# Editing a minibinder against a MoaF-like protein

The starting design is a helical minibinder of 71 residues that rests its second helix across the strands and loops of its target, a MoaF-like domain-containing protein from Comamonadaceae. All structures and binding effects here are computed, not measured.

Target sequence: MNDDKTLPPFAGRTFEVRYGETMTALNIYAADGQTMRYEVTAGPFKGATAEVRYQAEALGPGLYALSWQEADQGTVVHVDDFEGGHSRSYYTTAGHDFVRMAGTLREVAAA

Starting binder: NELEEMVKEILREAGLRNLSPMGMVVMFDKLMEILRKALEKEFGKGNKEKIEEELDELEEFVTEELFKRAN

In silico complex, binder last:
């Protein structure tokens, strides 16, 4: 589904996500509306990055379902409320562990 | 040591390779919880100071094992 007539509103913007004590990261959305790079910003893996290709679907004003697959075959779905500042992440590892995280989502300055 | 070998075996059996940063973060949290439960069985839940000392010593080992499997 690369035939989107408009870019998602978060394209070209950077957000911090914080899921309790489990994960804090910067999600850096490329201007192309198709790729996002994230960087872990806390904990023992601080500084680790990956770039992913995501699909996005609007669910309502500022509310999006995003999905992608990690290089390790993990499958990720987010329900992100960019206006309300909340994120839910549903992550299934390649080893079949299923993790649900909920947290905050706030826009930050581009790195 | 027995706990370090348990970590290596779990990671080997799971077949984890090319781990993303997300995968490493999630797996770290899972492994530390497994280790906590093993330590609680060995020392008893009331021995929290000893358990936390052991977990602190294991954090670096777990982190290194996960980095070995990173993409």
């Amino acid at each position: 589904m690369n035939d989107d007539k408009t870019l998602p509103p978060f394209a070209g913007r950077t957000f911090e996500v914080r899921y309790g004590e489990t994960m804090t990261a910067l999600n850096i959305y490329a201007a192309d509306g198709q790729t996002m790079r994230y960087e872990v910003t806390a904990g023992p893996f601080k500084g680790a990055t990956a770039e992913v290709r995501y699909q996005a679907e609007a669910l309502g004003p500022g509310l999006y379902a995003l999905s992608w697959q990690e290089a390790d075959q993990g499958t990720v779905v987010h329900v992100d409320d960019f206006e309300g500042g909340h994120s839910r992440s549903y992550y299934t590892t390649a080893g079949h562990d299923f993790v649900r995280m909920a947290g905050t989502l706030r826009e930050v300055a581009a790195a | 040591n027995e706990l370090e070998e348990m970590v290596k075996e779990i990671l080997r059996e799971a077949g984890l390779r090319n781990l993303s940063p997300m995968g490493m973060v999630v797996m770290f949290d899972k492994l530390m919880e497994i280790l906590r439960k093993a330590l609680e069985k060995e020392f008893g839940k009331g021995n929290k100071e000893k358990i936390e000392e052991e977990l602190d010593e294991l954090e670096e080992f777990v982190t290194e094992e996960l980095f070995k499997r990173a993409n």

The binder's Ser20, just before helix 2, hydrogen-bonds to target Asp72, while the backbone at Met22 and Gly23 bonds to target Tyr38 and Tyr91. Farther along, side chains from helices 2 and 3 gather around target Phe45. This design is the first running best, and edits carry forward only when they improve the ranking.

## Round 1: Val25Ile/Lys30Glu

Problem: Binder Val25 touches target Thr22, Met23, Val40 and Phe45, and Lys30 forms a salt bridge with target Asp97. What do isoleucine and glutamate change?

Solution: The ranking hardly moves. Ile25 keeps only Met23 and Phe45, and Glu30 puts like charge beside Asp97, suggesting that this salt bridge matters little.

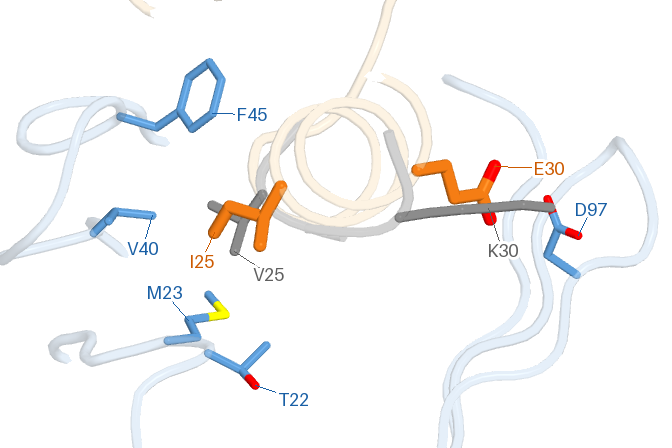
Val25Ile/Lys30Glu, with old side chains gray, new ones orange, and target Thr22, Met23, Val40, Phe45 and Asp97 blue. Each close-up shows one of several predicted models, with close polar atoms joined by dashes; the description keeps to bonds found in a majority of the models.

## Round 2: Leu19Ala/Phe28Arg

Problem: Binder Leu19 grazes target Asp72, while Phe28 lies against target Pro44 and Phe45. How do alanine and arginine compare?

Solution: Predicted binding is about the same. Ala19 stays peripheral, and Arg28 reaches both target rings, probably using its long hydrocarbon stem.

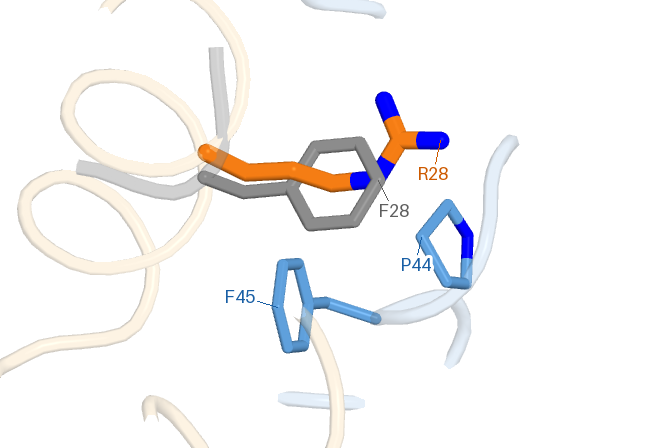
Phe28Arg beside target Pro44 and Phe45.

## Round 3: Glu2Ala

Problem: Binder Glu2, in helix 1, has no lasting target contact. Does removing its charge matter?

Solution: The predicted effect is neutral, presumably because Ala2 also lies outside the interface.

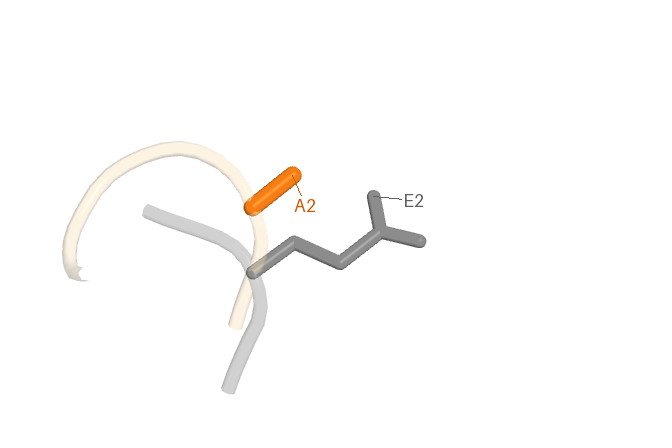
Glu2Ala, with no target residue near enough to draw.

## Round 4: Met24Glu

Problem: Binder Met24 leans on target Phe45. What happens with an acidic side chain there?

Solution: The design ranks better and becomes the running best. Glu24 still meets Phe45. Elsewhere, binder Ser20 gains a hydrogen bond to target Glu70, Leu16 reaches target Ala94, and binder Phe67 leaves Phe45. A small shift in seating may help, but Glu24's own contacts offer no explanation.

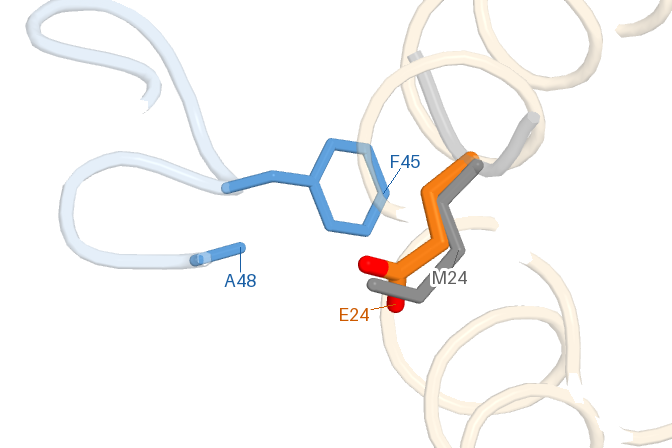
Met24Glu near target Phe45 and Ala48.

## Round 5: Ala14Lys/Met22Leu

Problem: Binder Ala14 has no steady partner, while Met22 sits among target Met23, Tyr38, Val76 and Tyr91. How do lysine and leucine fare?

Solution: Predicted binding is stronger, and both edits carry forward. Lys14 takes over the salt bridge to target Asp97 from binder Lys30. Leu22 trades Val76 for target Glu70 and preserves the backbone bond to Tyr38. Either the new charge pair or leucine's less flexible fit could be responsible.

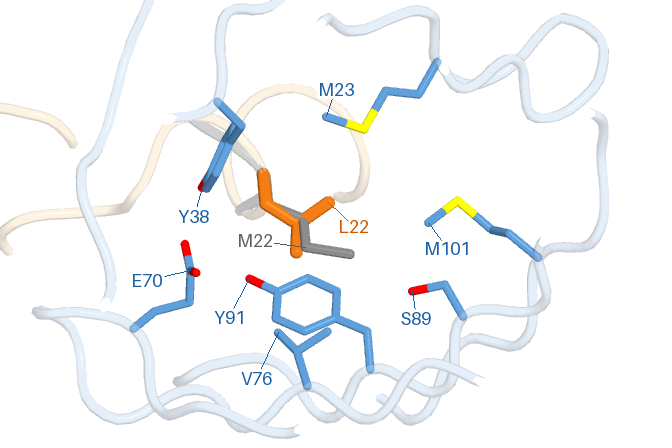
Met22Leu among target Met23, Tyr38, Glu70, Val76 and Tyr91.

## Round 6: Pro21Ala/Asp29Ser

Problem: Binder Pro21 nestles against target Tyr38, Ala48, Thr49 and Ala50, and Asp29 touches target Thr22. What does shrinking both do?

Solution: The design ranks level with the running best. Ala21 loses only Ala50, and Ser29 just brushes Thr22, so enough of the fit seems to survive.

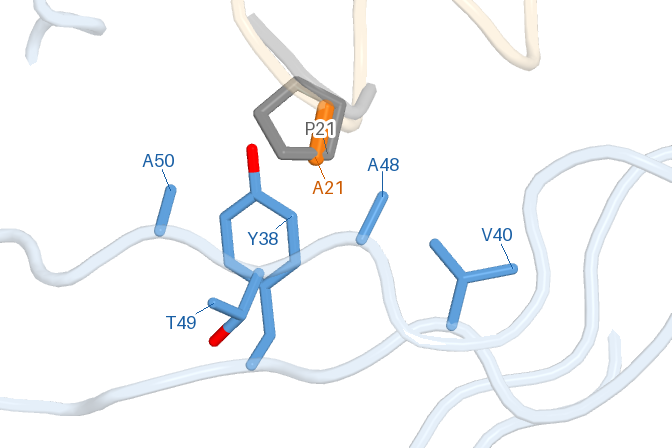
Pro21Ala beside target Tyr38, Ala48, Thr49 and Ala50.

## Round 7: Phe28Val

Problem: Binder Phe28 spans target Pro44 and Phe45. How does a smaller hydrophobic residue perform?

Solution: Predicted binding is far weaker. Val28 touches only Phe45, and binder Val25 loses target Thr22. Since arginine reaches both rings and is tolerated in round 2, length appears to matter more here than aromatic character.

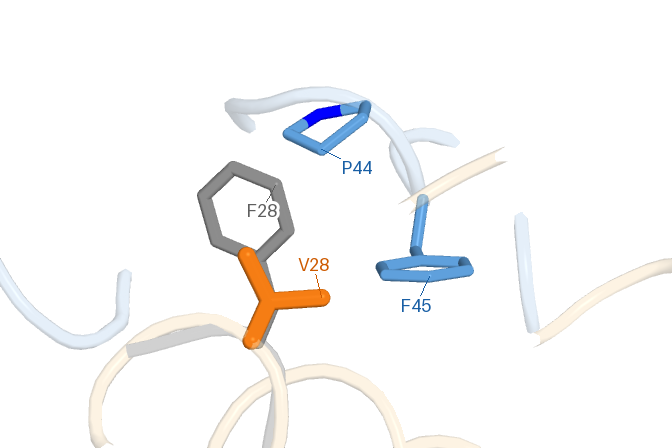
Phe28Val next to target Pro44 and Phe45.

## Round 8: Glu24Met/Asp29Met

Problem: Binder Glu24 contacts target Phe45, and Asp29 contacts target Thr22. What if both acids become methionine?

Solution: Expected affinity is essentially unchanged, and each methionine keeps the same partner. Undoing round 4 shows no cost in this pairing. Met29 might compensate, but the contacts do not show how.

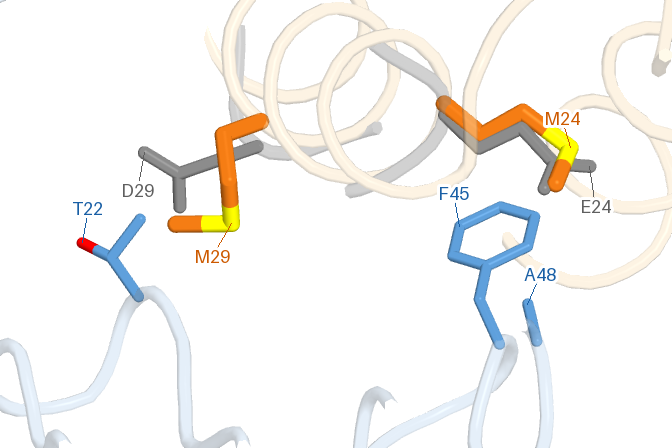
Glu24Met/Asp29Met with target Thr22, Phe45 and Ala48.

## Round 9: Leu66Ile

Problem: Binder Leu66, in helix 3, rests against target Phe45. Does moving its branch point matter?

Solution: The design ranks worse. Ile66 still meets Phe45, while binder Val26 loses target Met101. Branching nearer the backbone may fit the ring less snugly, though the contacts leave this uncertain.

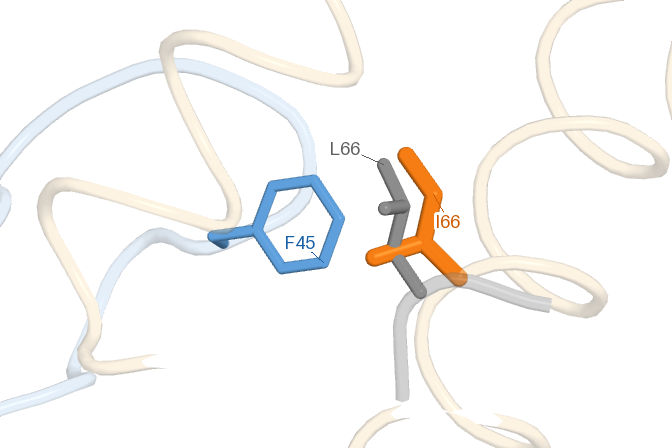
Leu66Ile beside target Phe45.

## Round 10: Ser20Asn/Val26Tyr

Problem: Binder Ser20 hydrogen-bonds to target Glu70 and Asp72, and Val26 touches target Tyr91, Val99 and Met101. What follows from enlarging both?

Solution: The predicted effect is strongly negative. Asn20 bonds to target Tyr38 and Asp72, while Tyr26 leaves Tyr91 and Met101 for target Thr93 and Asp97. Binder Leu22 loses its backbone bond to Tyr38, so either edit may be unseating the start of helix 2.

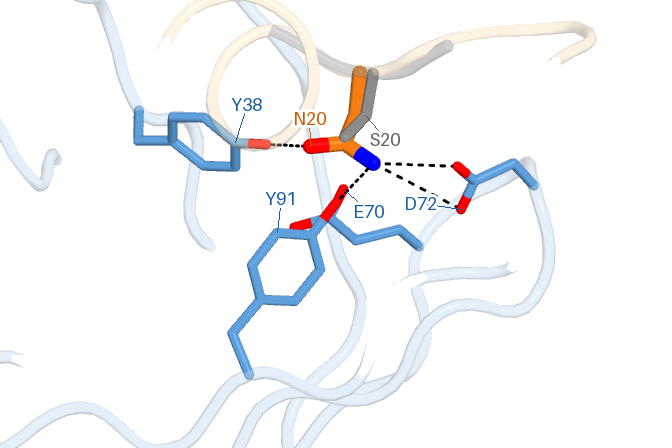
Ser20Asn among target Tyr38, Glu70, Asp72 and Tyr91.

## Round 11: Lys14His/Gly23Lys

Problem: Binder Lys14 pairs with target Asp97, and Gly23 makes a backbone hydrogen bond to target Tyr91. What do histidine and lysine bring?

Solution: The pair is expected to reduce affinity sharply. His14 scarcely reaches Asp97, and Lys23 touches target Thr93 but loses the Tyr91 bond. Having no side chain probably lets glycine sit close to the target, although the lost salt bridge may also contribute.

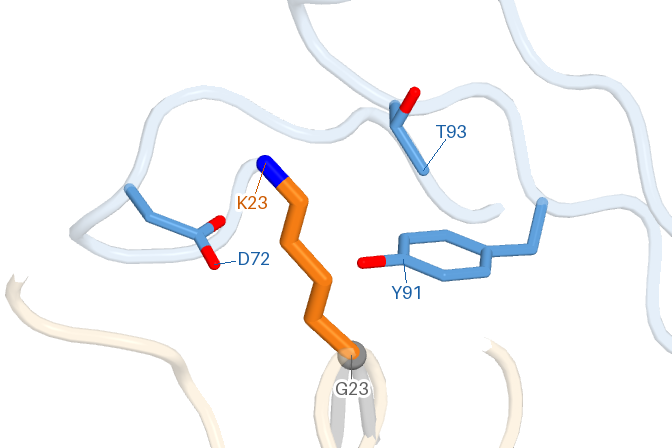
Gly23Lys near target Asp72, Tyr91 and Thr93.

## Round 12: Asp29Thr

Problem: Binder Asp29 lies against target Thr22. How does uncharged threonine compare?

Solution: The ranking holds steady. Thr29 makes the same contact, which apparently needs no charge.

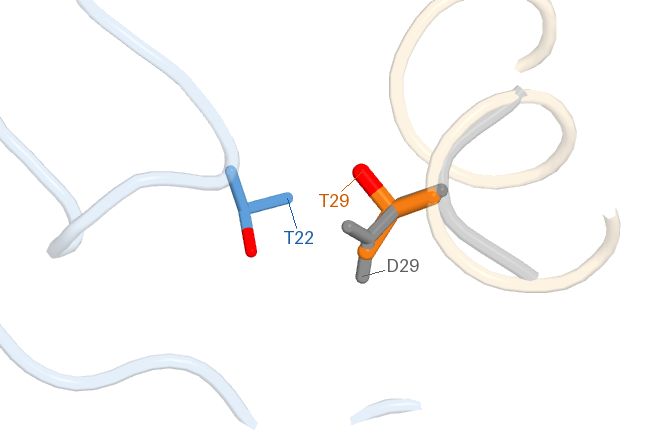
Asp29Thr beside target Thr22.

## Round 13: Leu16Tyr/Val25Tyr

Problem: Binder Leu16 touches target Ala94, and Val25 sits among target Thr22, Met23, Val40 and Phe45. What do two tyrosines do?

Solution: This design ranks far worse. Tyr16 hydrogen-bonds to target Thr93 and Asp97. Tyr25 bonds to the backbone of Thr22 and Met23 but leaves Val40 and Phe45. The new polar contacts may not repay the lost hydrophobic fit, though neither edit is tested alone.

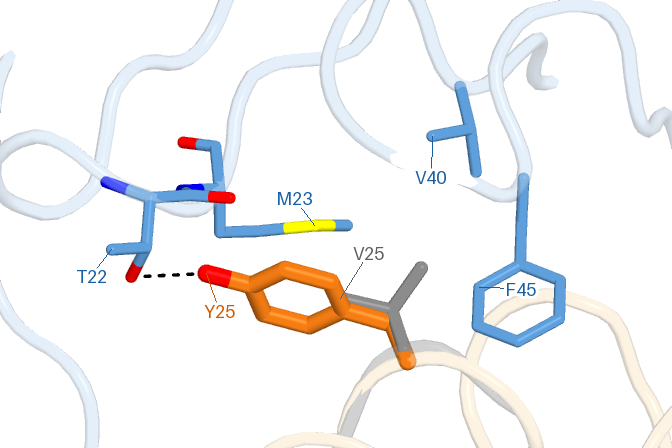
Val25Tyr with target Thr22, Met23, Val40 and Phe45.

## Round 14: Lys14Tyr

Problem: Binder Lys14 offers its positive charge to target Asp97. What happens with tyrosine instead?

Solution: Predicted binding weakens. Tyr14 touches target Gly95 and hydrogen-bonds to Asp97, which regains its salt bridge with binder Lys30. A charge pair from position 14 seems to be worth more than these replacements.

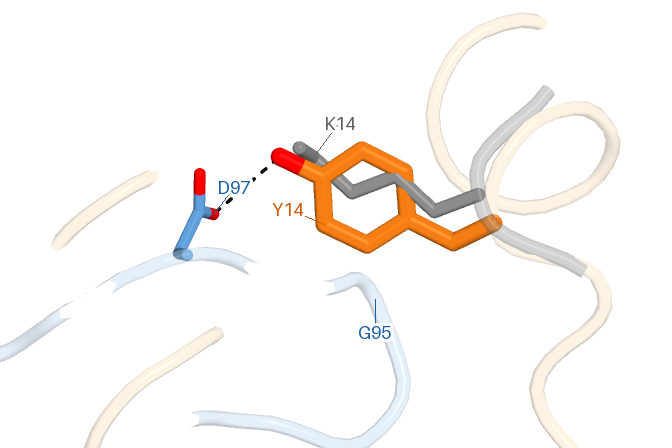
Lys14Tyr near target Gly95 and Asp97.

## Round 15: Leu66Arg

Problem: Binder Leu66 helps cover target Phe45. How does arginine fare in its place?

Solution: The predicted effect is negative. Arg66 finds no stable target contact, and binder Thr63 also loses Phe45. Together with round 9, this suggests that both leucine's shape and its nonpolar surface suit the ring.

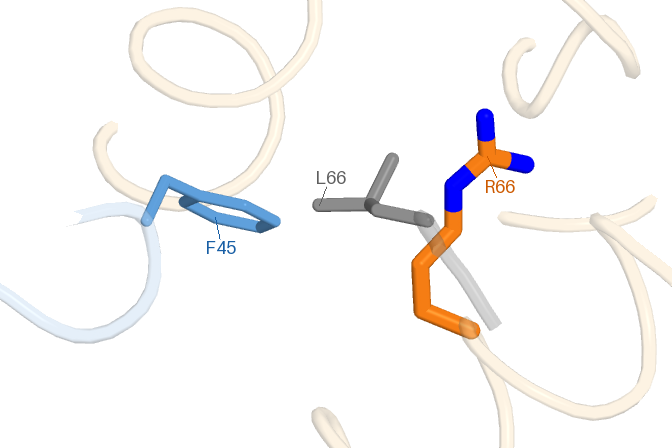
Leu66Arg with target Phe45.

## Round 16: Leu22Phe/Val25Glu

Problem: Binder Leu22 contacts target Met23, Tyr38, Glu70 and Tyr91, while Val25 contacts target Thr22, Met23, Val40 and Phe45. What do a ring and an acid change?

Solution: Expected affinity drops steeply. Phe22 exchanges Glu70 for target Val76 and Met101, and Glu25 loses Thr22 but stays among the hydrophobic residues. Burying that charge is a plausible cost, although the bulkier ring could share the blame.

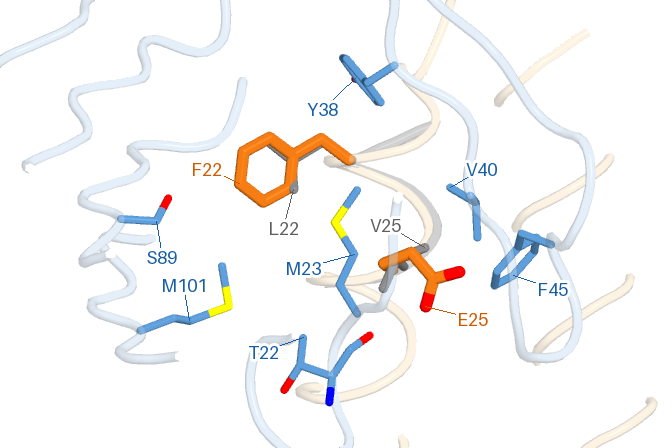
Leu22Phe/Val25Glu among target Met23, Tyr38, Val40, Phe45 and Met101.

## Round 17: Ser20Thr/Met27Tyr

Problem: Binder Ser20 bonds to target Glu70 and Asp72, while Met27 only skims target Asp97. How do threonine and tyrosine compare?

Solution: The pair is expected to enhance affinity and joins the running best. Thr20 keeps the Glu70 hydrogen bond and rests against target Ala71 and Asp72, without the earlier backbone bond. Tyr27 lies against target Thr93 and Asp97 and hydrogen-bonds to both. Threonine's extra methyl group, tyrosine's far-reaching hydroxyl, or both may explain the gain.

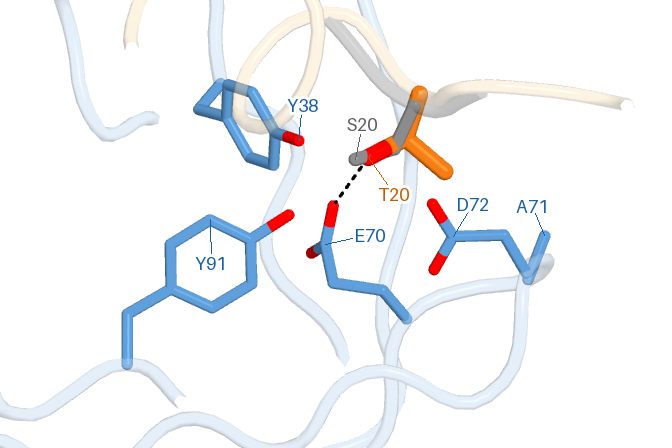
Ser20Thr beside target Glu70, Ala71 and Asp72.

## The final design

The overall best comes from round 17. It carries Ala14Lys/Ser20Thr/Met22Leu/Met24Glu/Met27Tyr, ranks far better than the start, and has a confidently predicted interface.

Final binder: NELEEMVKEILREKGLRNLTPLGEVVYFDKLMEILRKALEKEFGKGNKEKIEEELDELEEFVTEELFKRAN

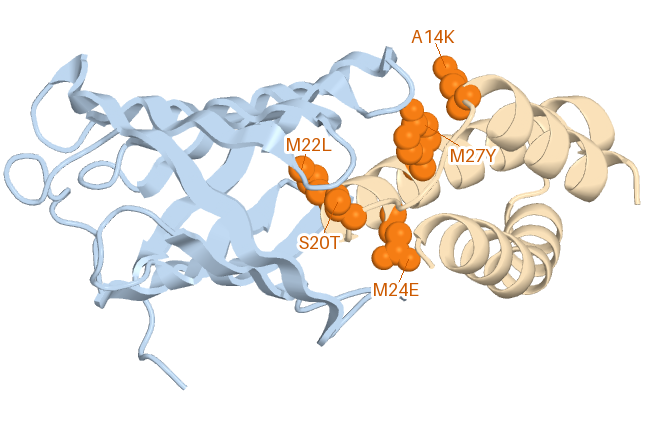
The final complex, with the target pale blue, the binder pale orange, and side chains that differ from the start as orange spheres.

## What this target wants

The predictions favor a helix whose first turn sits close to the target's strands, with backbone hydrogen bonds to target Tyr38 and Tyr91. The best design pairs this with a small hydroxyl-bearing residue at binder position 20, leucine at 22, glycine at 23, and compact hydrophobic residues at 25 and 26.

Around target Pro44 and Phe45, they favor a long side chain at binder position 28 and leucine at 66. Glutamate at 24 helps in one setting, for unclear reasons. Target Asp97 is best served by lysine at binder position 14, joined in the final design by tyrosine at 27. Binder positions 2, 19, 21, 29 and 30 appear to tolerate the edits tried.

Single edits argue against valine at 28, isoleucine or arginine at 66, and tyrosine at 14. Paired edits warn, less directly, against bulk at 23, 25 or 26 and charge at 25. In these predictions, extra hydrogen bonds do not make up for disturbing the close fit of helix 2.